# Nanobody replacements against a methylated-DNA--protein-cysteine methyltransferase

Target, the methyltransferase from Actinomycetes: MTAERVIDSPLGRLLLTATDRGVSAVSFEADLDVPRDADRSSPQRDCAPSSGQHPSAAHHLERAEAELAEFFAGERRGFTVPLAPPATTELRRAVHNHLAQIPYGTTRTYTQVADSVGRPRATRAIGSACGSNPLPILVPCHRVLRADGSLGGYRGGLEAKRMLLDLESGR

Starting nanobody, numbered sequentially along its chain: QVQLQESGGGLVQPGGSLRLSCAASGSISGKYLMGWYRQAPGKQREPVAISFTRGSTWYAEPVKGRFTISRDNAQNKVYLQMNSLKPEDTAVYYCWLFLLGPAKSSWGQGTQVTVSS

Modelled complex:
């Protein structure tokens, strides 16, 4: 059983999905399969919770909502909510586990991530694995950069990645 | 419900200055952020400046050094001092308030800023 919750953020609306084991996905507004308004001045539309939401899943969403709000306020550096991402390949799991260990306010290069997961010649595959992260922000794929310091890609768009990096640097 | 009322927009020449202000009223409890977003014609709304709960600030790269956000917590107001304005700053500017508890945004109606010679 899953539950969903839409929250506001400085990055726009985020869709949070959880199971009874933990938060399973974070989706950016651009990833949502809904028509976009050209003007975002209107009040945010709330999505009704799916019927049959599990009480533990709803509790995980409440924790994630509070922790994300604190994170965007600059009052939280790490997350404690349980995470339950969907099954994935061994390589992607290793990359996502490594991403989770990158400290707040620091960065790694794609080459450094590749080295850390034992795949030093697979930088393109590391980039793909970073882009497949189901839990952006909670698992900090925004902390991975190209060797020259440029951003590379990001599921939420490069403006979101730059805001997250700036937030963490305290600038 | 939080209500946001903006003022201070207008027409200004390149190099000029404007000061936007926004007053928040209504059900404001707990911690919150305030800030400014803008939307230029044909573009998506983008953040401009954010005032965080501990007094730190964030600025979008194109406005750094030219814009200054400030906050009057006693009156629940936020200001945006915009100096050295460029035609690229032309947009509707929106006041934004983010309540941490419910993780909910509130938006002002927007105020037009036009920078042209």
């Amino acid at each position: 059983m899953t539950a969903e919750r839409v929250i506001d953020s400085p990055l726009g609306r985020l869709l949070l999905t959880a199971t009874d084991r933990g938060v399973s996905a974070v989706s950016f507004e651009a990833d949502l399969d809904v028509p976009r308004d050209a003007d975002r001045s209107s009040p945010q539309r709330d999505c009704a919770p799916s019927s049959g939401q599990h009480p533990s899943a709803a509790h995980h969403l409440e924790r994630a909502e509070a922790e994300l709000a604190e994170f965007f306020a600059g009052e939280r550096r790490g997350f404690t909510v349980p995470l339950a991402p969907p099954a994935t390949t061994e390589l992607r799991r290793a990359v996502h586990n490594h991403l989770a260990q990158i400290p707040y306010g620091t960065t790694r290069t794609y080459t450094q991530v590749a080295d850390s997961v034992g795949r030093p010649r697979a930088t393109r595959a590391i980039g793909s694995a970073c882009g497949s992260n189901p839990l952006p922000i909670l698992v900090p794929c925004h902390r991975v950069l190209r060797a020259d310091g440029s951003l590379g890609g990001y599921r939420g768009g490069l403006e979101a990645k730059r805001m997250l990096l700036d937030l963490e640097s305290g600038r | 419900q939080v209500q946001l009322q903006e003022s201070g927009g207008g027409l200004v020449q390149p190099g000029g200055s404007l000061r936007l202000s926004c007053a928040a009223s209504g059900s404001i409890s707990g911690k919150y952020l305030m800030g400014w977003y803008r939307q230029a014609p044909g573009k998506q709304r983008e953040p401009v400046a954010i005032s965080f709960t501990r007094g730190s600030t964030w600025y979008a790269e194109p406005v750094k050094g030219r814009f200054t956000i400030s906050r009057d917590n006693a009156q629940n107001k936020v200001y945006l001092q915009m100096n050295s304005l460029k035609p690229e700053d032309t947009a509707v500017y929106y006041c934004w308030l983010f309540l941490l508890g419910p993780a909910k945004s509130s938006w002002g109606q927007g105020t037009q800023v036009t920078v042209s010679s």

All structures and binding changes here are computed predictions, not measurements.

## Round 1

What happens with phenylalanine in place of Trp58, in the binder's CDR2? The design ranks better and becomes the baseline. Tryptophan lies against the target's helical Met163 and Asp166, whereas phenylalanine meets Met163 and Glu159. The binder's Pro47 also reaches Glu159, so the smaller ring may let this side sit closer.

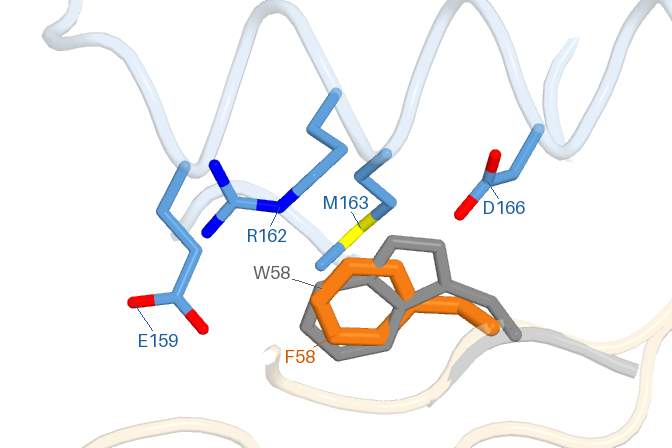
Phenylalanine in place of Trp58 near target Glu159, Met163 and Asp166, with the old side chain gray, the new one orange and target residues blue. Only one of the repeated predictions is pictured each time, with dashes for its possible hydrogen bonds; only those that persist from model to model count as bonds in the text.

## Round 2

How does lysine in place of Arg54, in CDR2, fare? It is predicted to be neutral, and the baseline stands. Lysine gives up arginine's hydrogen bond to the target's Gly74 backbone but forms a salt bridge with Glu75, plausibly an even trade.

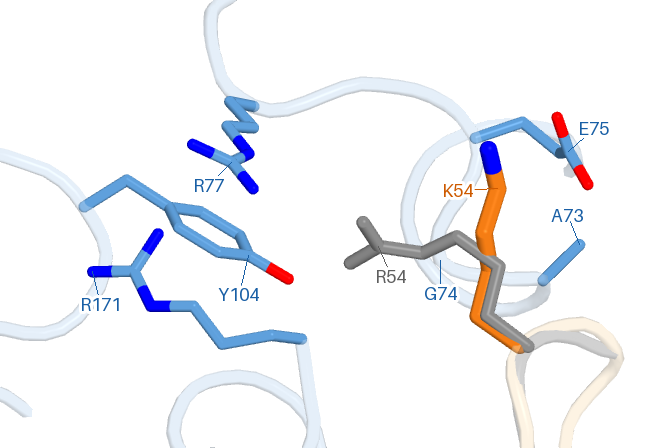
Lysine in place of Arg54, near target Gly74 and Glu75.

## Round 3

What does arginine in place of Ser105 do in CDR3? The design ranks far worse, so serine stays. Serine rests against the target's strand residue Asp8, with a backbone hydrogen bond between them. The variant cannot be placed reliably, so crowding by the long side chain is only a guess.

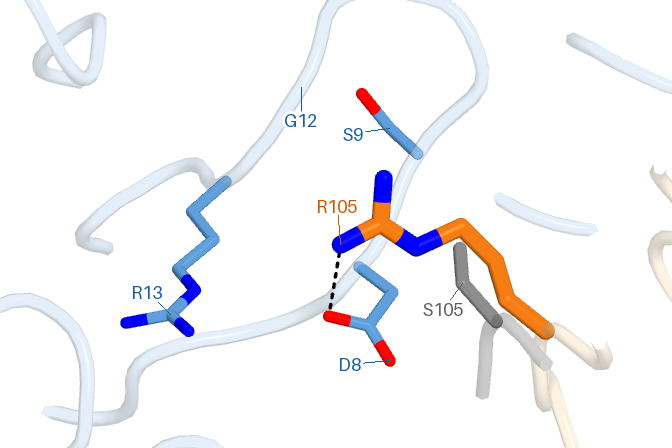
Arginine in place of Ser105, near target Asp8 and Ser9.

## Round 4

What follows from isoleucine in place of Phe52, in CDR2? The modelled interface deteriorates sharply, and phenylalanine stays. Its ring touches the target's Phe72 and Leu167, while isoleucine keeps only Leu167, and the binder's Pro47 leaves Glu159. A shorter, branched side chain probably underfills this nonpolar patch.

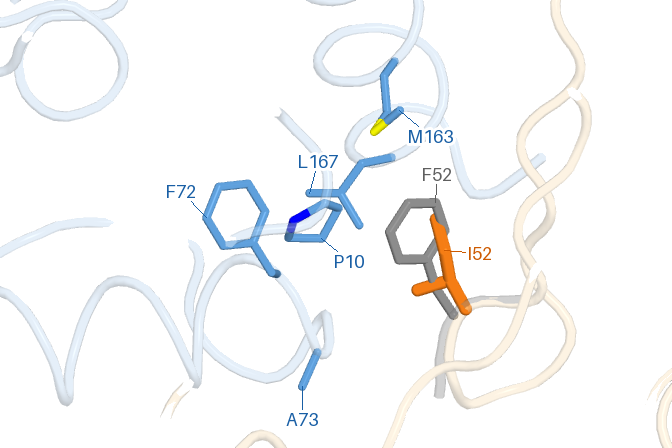
Isoleucine in place of Phe52, near target Phe72 and Leu167.

## Round 5

How does histidine in place of Lys31, in CDR1, compare? The predicted effect is negative, and lysine remains. Lysine forms a salt bridge with Glu75 on a target loop. Histidine, shorter and mostly uncharged, only grazes that glutamate, which suggests that charge and reach matter.

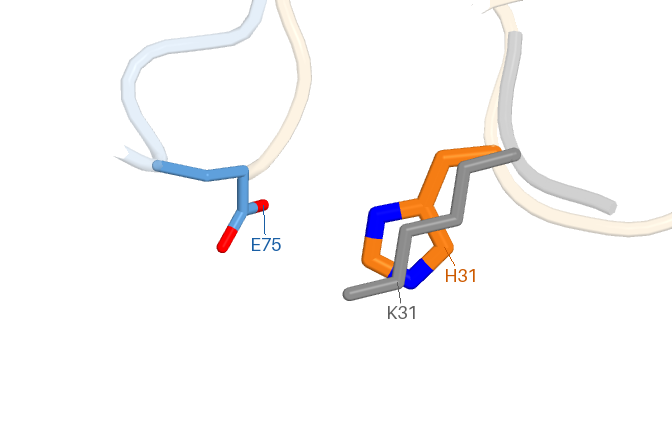
Histidine in place of Lys31, beside target Glu75.

## Round 6

What about asparagine in place of Lys31? This ranks worse too, leaving the baseline unchanged. Asparagine hydrogen-bonds to the target's Glu75, and the binder's Ala103 gains a backbone hydrogen bond with Asp8. These neutral bonds apparently do not make up for the lost salt bridge.

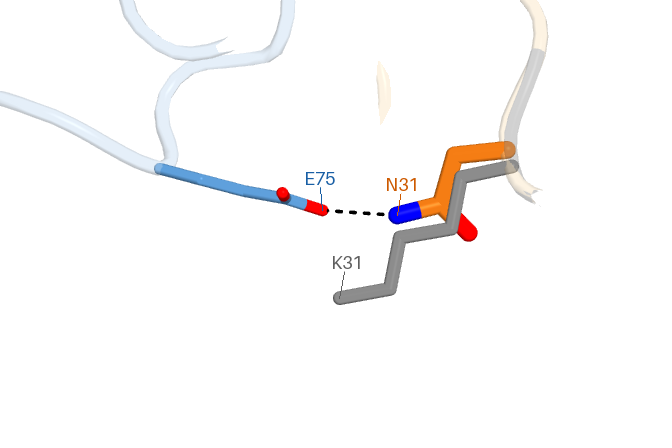
Asparagine in place of Lys31, beside target Glu75.

## Round 7

What is the effect of valine in place of Phe98, in CDR3? The modelled interface improves, making this the new baseline. Phenylalanine touches the target's Asp8, Ser9 and Ala69, and valine only Asp8. Elsewhere, however, the binder's Phe52 gains contact with Pro10 and Ala103 with Ile7, while Lys31 shifts its packing from Glu75 to Ala73. Removing bulk seems to let the surrounding residues settle.

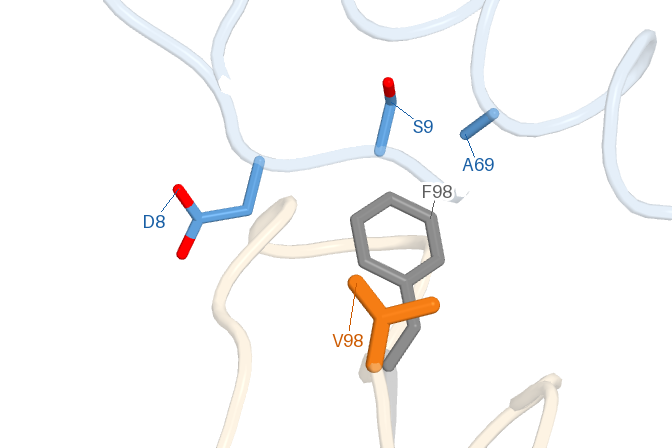
Valine in place of Phe98, near target Asp8, Ser9 and Ala69.

## Round 8

How does phenylalanine in place of Thr53, in CDR2, turn out? The design is much less likely to bind, by the model, so threonine stays. Threonine nestles against the target's Ala73 and hydrogen-bonds to its backbone. The ring lacks a hydroxyl and makes only glancing contact. New bonds elsewhere, including a salt bridge from the binder's Arg54 to Glu75, apparently cannot compensate.

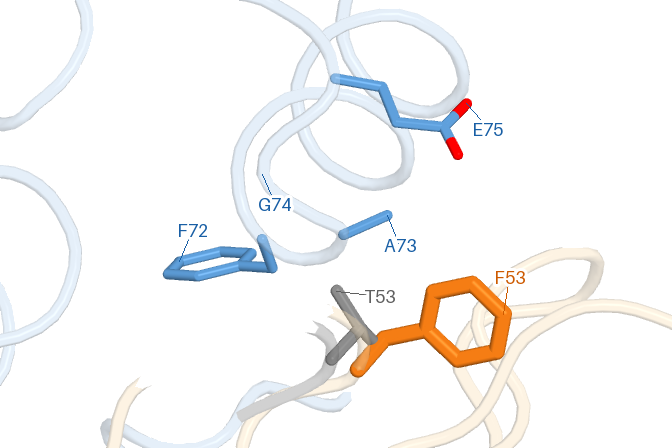
Phenylalanine in place of Thr53, near target Ala73 and Glu75.

## Round 9

What comes of tyrosine in place of Phe52? It is predicted to be strongly deleterious and is dropped. In this baseline, phenylalanine sits against the target's Pro10 and Leu167, while tyrosine just brushes Pro10 and Met163. The binder shifts, and its Lys31 and Thr53 lose their packing against Ala73. The nonpolar patch probably cannot accommodate the added hydroxyl.

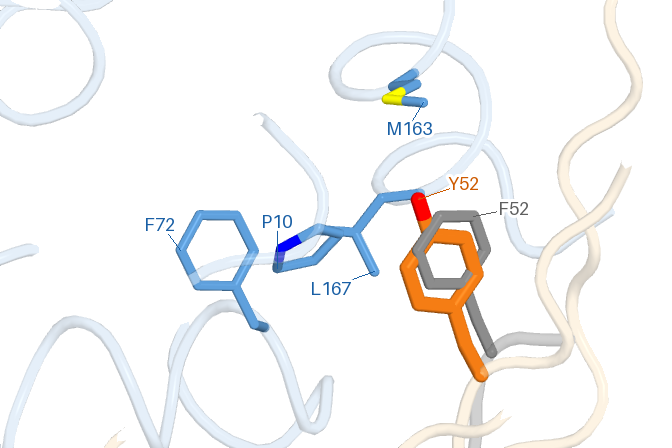
Tyrosine in place of Phe52, near target Pro10, Met163 and Leu167.

## Round 10

And proline in place of Thr53? The design ranks worse, and the baseline holds. Proline still touches the target's Ala73 but cannot donate a hydrogen bond to its backbone. That loss seems to outweigh gains elsewhere, while the retained packing may explain why proline costs less than phenylalanine.

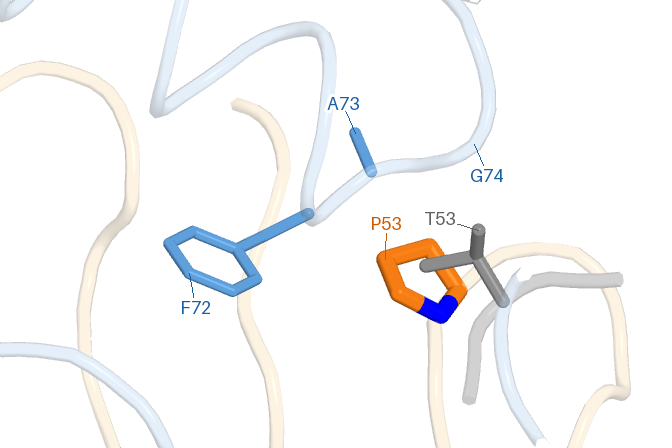
Proline in place of Thr53, near target Ala73 and Gly74.

## Round 11

What does leucine in place of Pro102, in CDR3, bring? The predicted effect is strongly negative, so proline remains. Both residues hardly reach the target's Glu65, so direct contacts explain little. The binder moves and its Lys31 leaves Ala73, hinting that proline's rigidity holds CDR3 in shape.

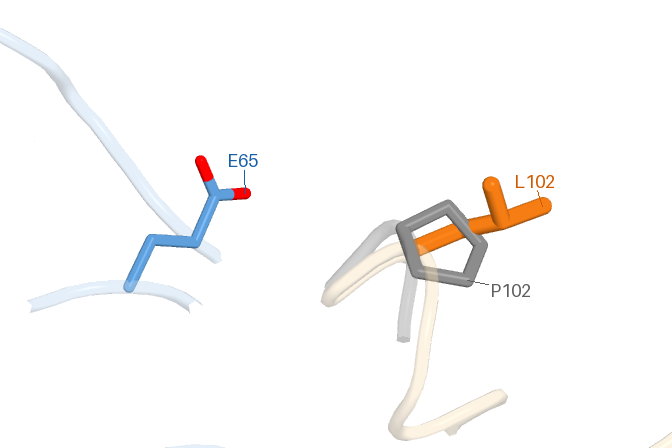
Leucine in place of Pro102, near target Glu65.

## Round 12

How does asparagine in place of Ser56, in CDR2, perform? It is predicted to be beneficial and joins the baseline. Asparagine keeps serine's contact with the target's Gly170 and adds hydrogen bonds to the backbone of Asp166 and Leu167. The binder's Arg54 also gains a hydrogen bond to target Tyr104. The longer amide likely reaches helix backbone groups that serine cannot.

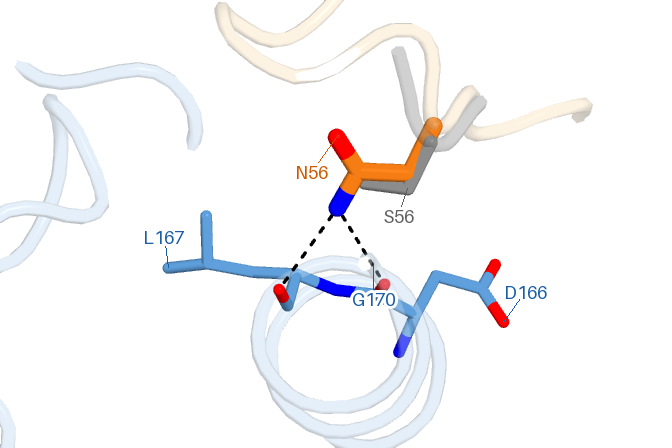
Asparagine in place of Ser56, near target Asp166, Leu167 and Gly170.

## Round 13

What changes with tyrosine in place of Phe58? The design ranks about the same, and phenylalanine is kept. Either ring lies against the target's Arg162 and Met163, although with tyrosine the binder's Ala103 loses contact with Glu65. The hydroxyl forms no new bond and appears merely tolerated.

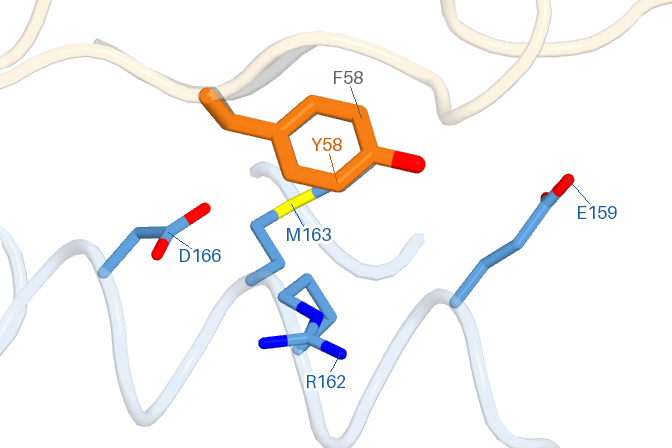
Tyrosine in place of Phe58, near target Arg162 and Met163.

## Round 14

How does arginine in place of Ser105 behave on the present baseline? Again the design ranks far worse, and serine stays. Arginine keeps the contacts with the target's Asp8 and adds a salt bridge with Glu29. But the binder's Ile50 and Phe52 both lose Pro10, and Lys31 loses Ala73. The charge pair seems to come at the expense of more valuable packing.

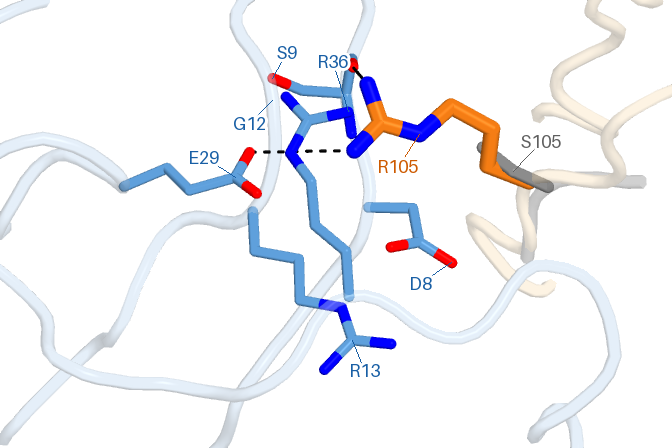
Arginine in place of Ser105, near target Asp8 and Glu29.

## Round 15

What results from arginine in place of Ala103, in CDR3? The modelled interface deteriorates greatly, so alanine remains. Alanine touches the target's Ile7 and Glu65 and pairs backbone to backbone with Asp8. Arginine instead lies along Glu65, Ala66 and Ala69, losing that pairing, while the binder's Thr53, Val98 and Leu100 lose packing. Its bulk probably pushes CDR3 off the target strand.

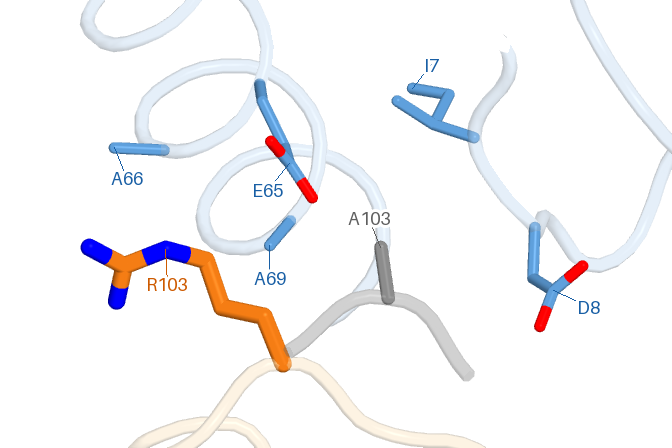
Arginine in place of Ala103, near target Ile7, Asp8, Glu65 and Ala69.

## Round 16

Where does threonine in place of Val98 lead? By the model, binding becomes much less likely, and valine is retained. Threonine has a similar shape but scarcely meets the target's Asp8. The binder's Ala103 also loses Ile7, and Lys31 loses Ala73. Together with round 7, this suggests the position needs to be both small and nonpolar.

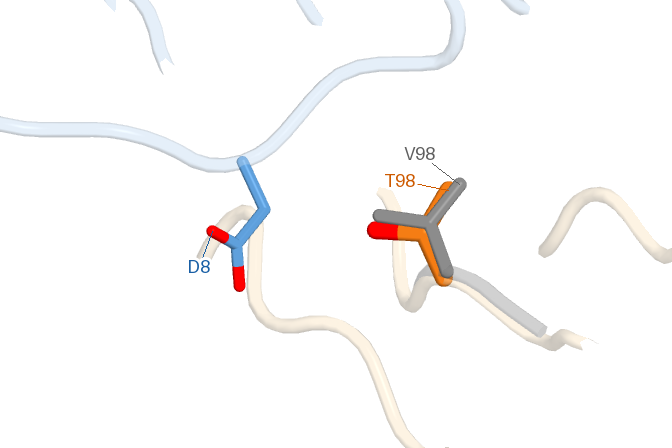
Threonine in place of Val98, beside target Asp8.

## Round 17

What happens with tyrosine in place of Trp96, in CDR3? The predicted effect is strongly negative, and the baseline stays. Tryptophan covers the target's loop residues Ser9 and Pro10. With tyrosine the binder docks differently, bringing this residue against Met163 and into a hydrogen bond with Asp166. The broad indole ring may be what anchors the baseline's orientation.

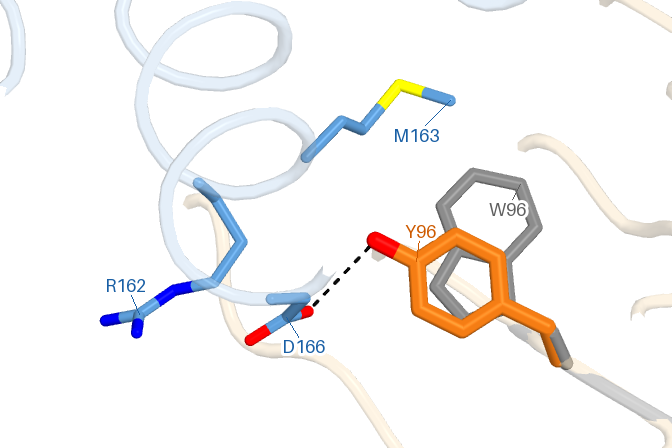
Tyrosine in place of Trp96, near target Met163 and Asp166.

## Round 18

How does tryptophan in place of Asn56 fare? It ranks far worse, so asparagine stays. No dependable pose emerges, leaving the cause uncertain. A bulky ring is unlikely to reproduce the amide's hydrogen bonds to the target backbone at Asp166 and Leu167.

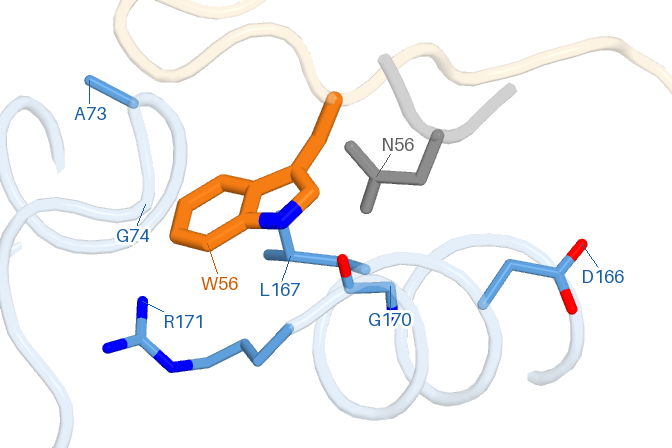
Tryptophan in place of Asn56, near target Asp166, Leu167 and Gly170.

## What the predictions favor

The best design carries Asn56, Phe58 and Val98. It ranks far better than the start, and its interface is predicted with confidence.

Final nanobody: QVQLQESGGGLVQPGGSLRLSCAASGSISGKYLMGWYRQAPGKQREPVAISFTRGNTFYAEPVKGRFTISRDNAQNKVYLQMNSLKPEDTAVYYCWLVLLGPAKSSWGQGTQVTVSS

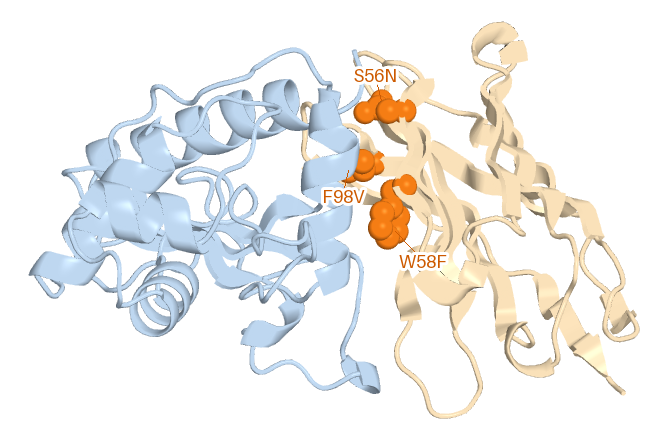
The final complex, with the target pale blue, the binder pale orange and the replaced side chains as orange spheres.

The predictions favor close nonpolar packing around the target's Pro10, Met163 and Leu167. On the binder, that means tryptophan at 96, phenylalanine at 52 and a single aromatic ring, phenylalanine or tyrosine, at 58. Near the target's Ile7 and Asp8, small side chains are preferred: nonpolar Val98, along with Ala103 and Ser105, which make backbone hydrogen bonds there. Pro102 is worth keeping despite its slight contact.

Around this core, the model favors compact polar residues that bond to the target's backbone, with Thr53 reaching Ala73, and Asn56 reaching Asp166 and Leu167. It also favors lysine at 31, opposite the target's Glu75, while 54 accepts arginine or lysine.

The replacements to avoid are bulky ones at binder positions 53, 56, 103 and 105, and hydroxyl groups at 52 and 98. In these predictions, a new salt bridge or hydrogen bond does not rescue a design that loses its close packing.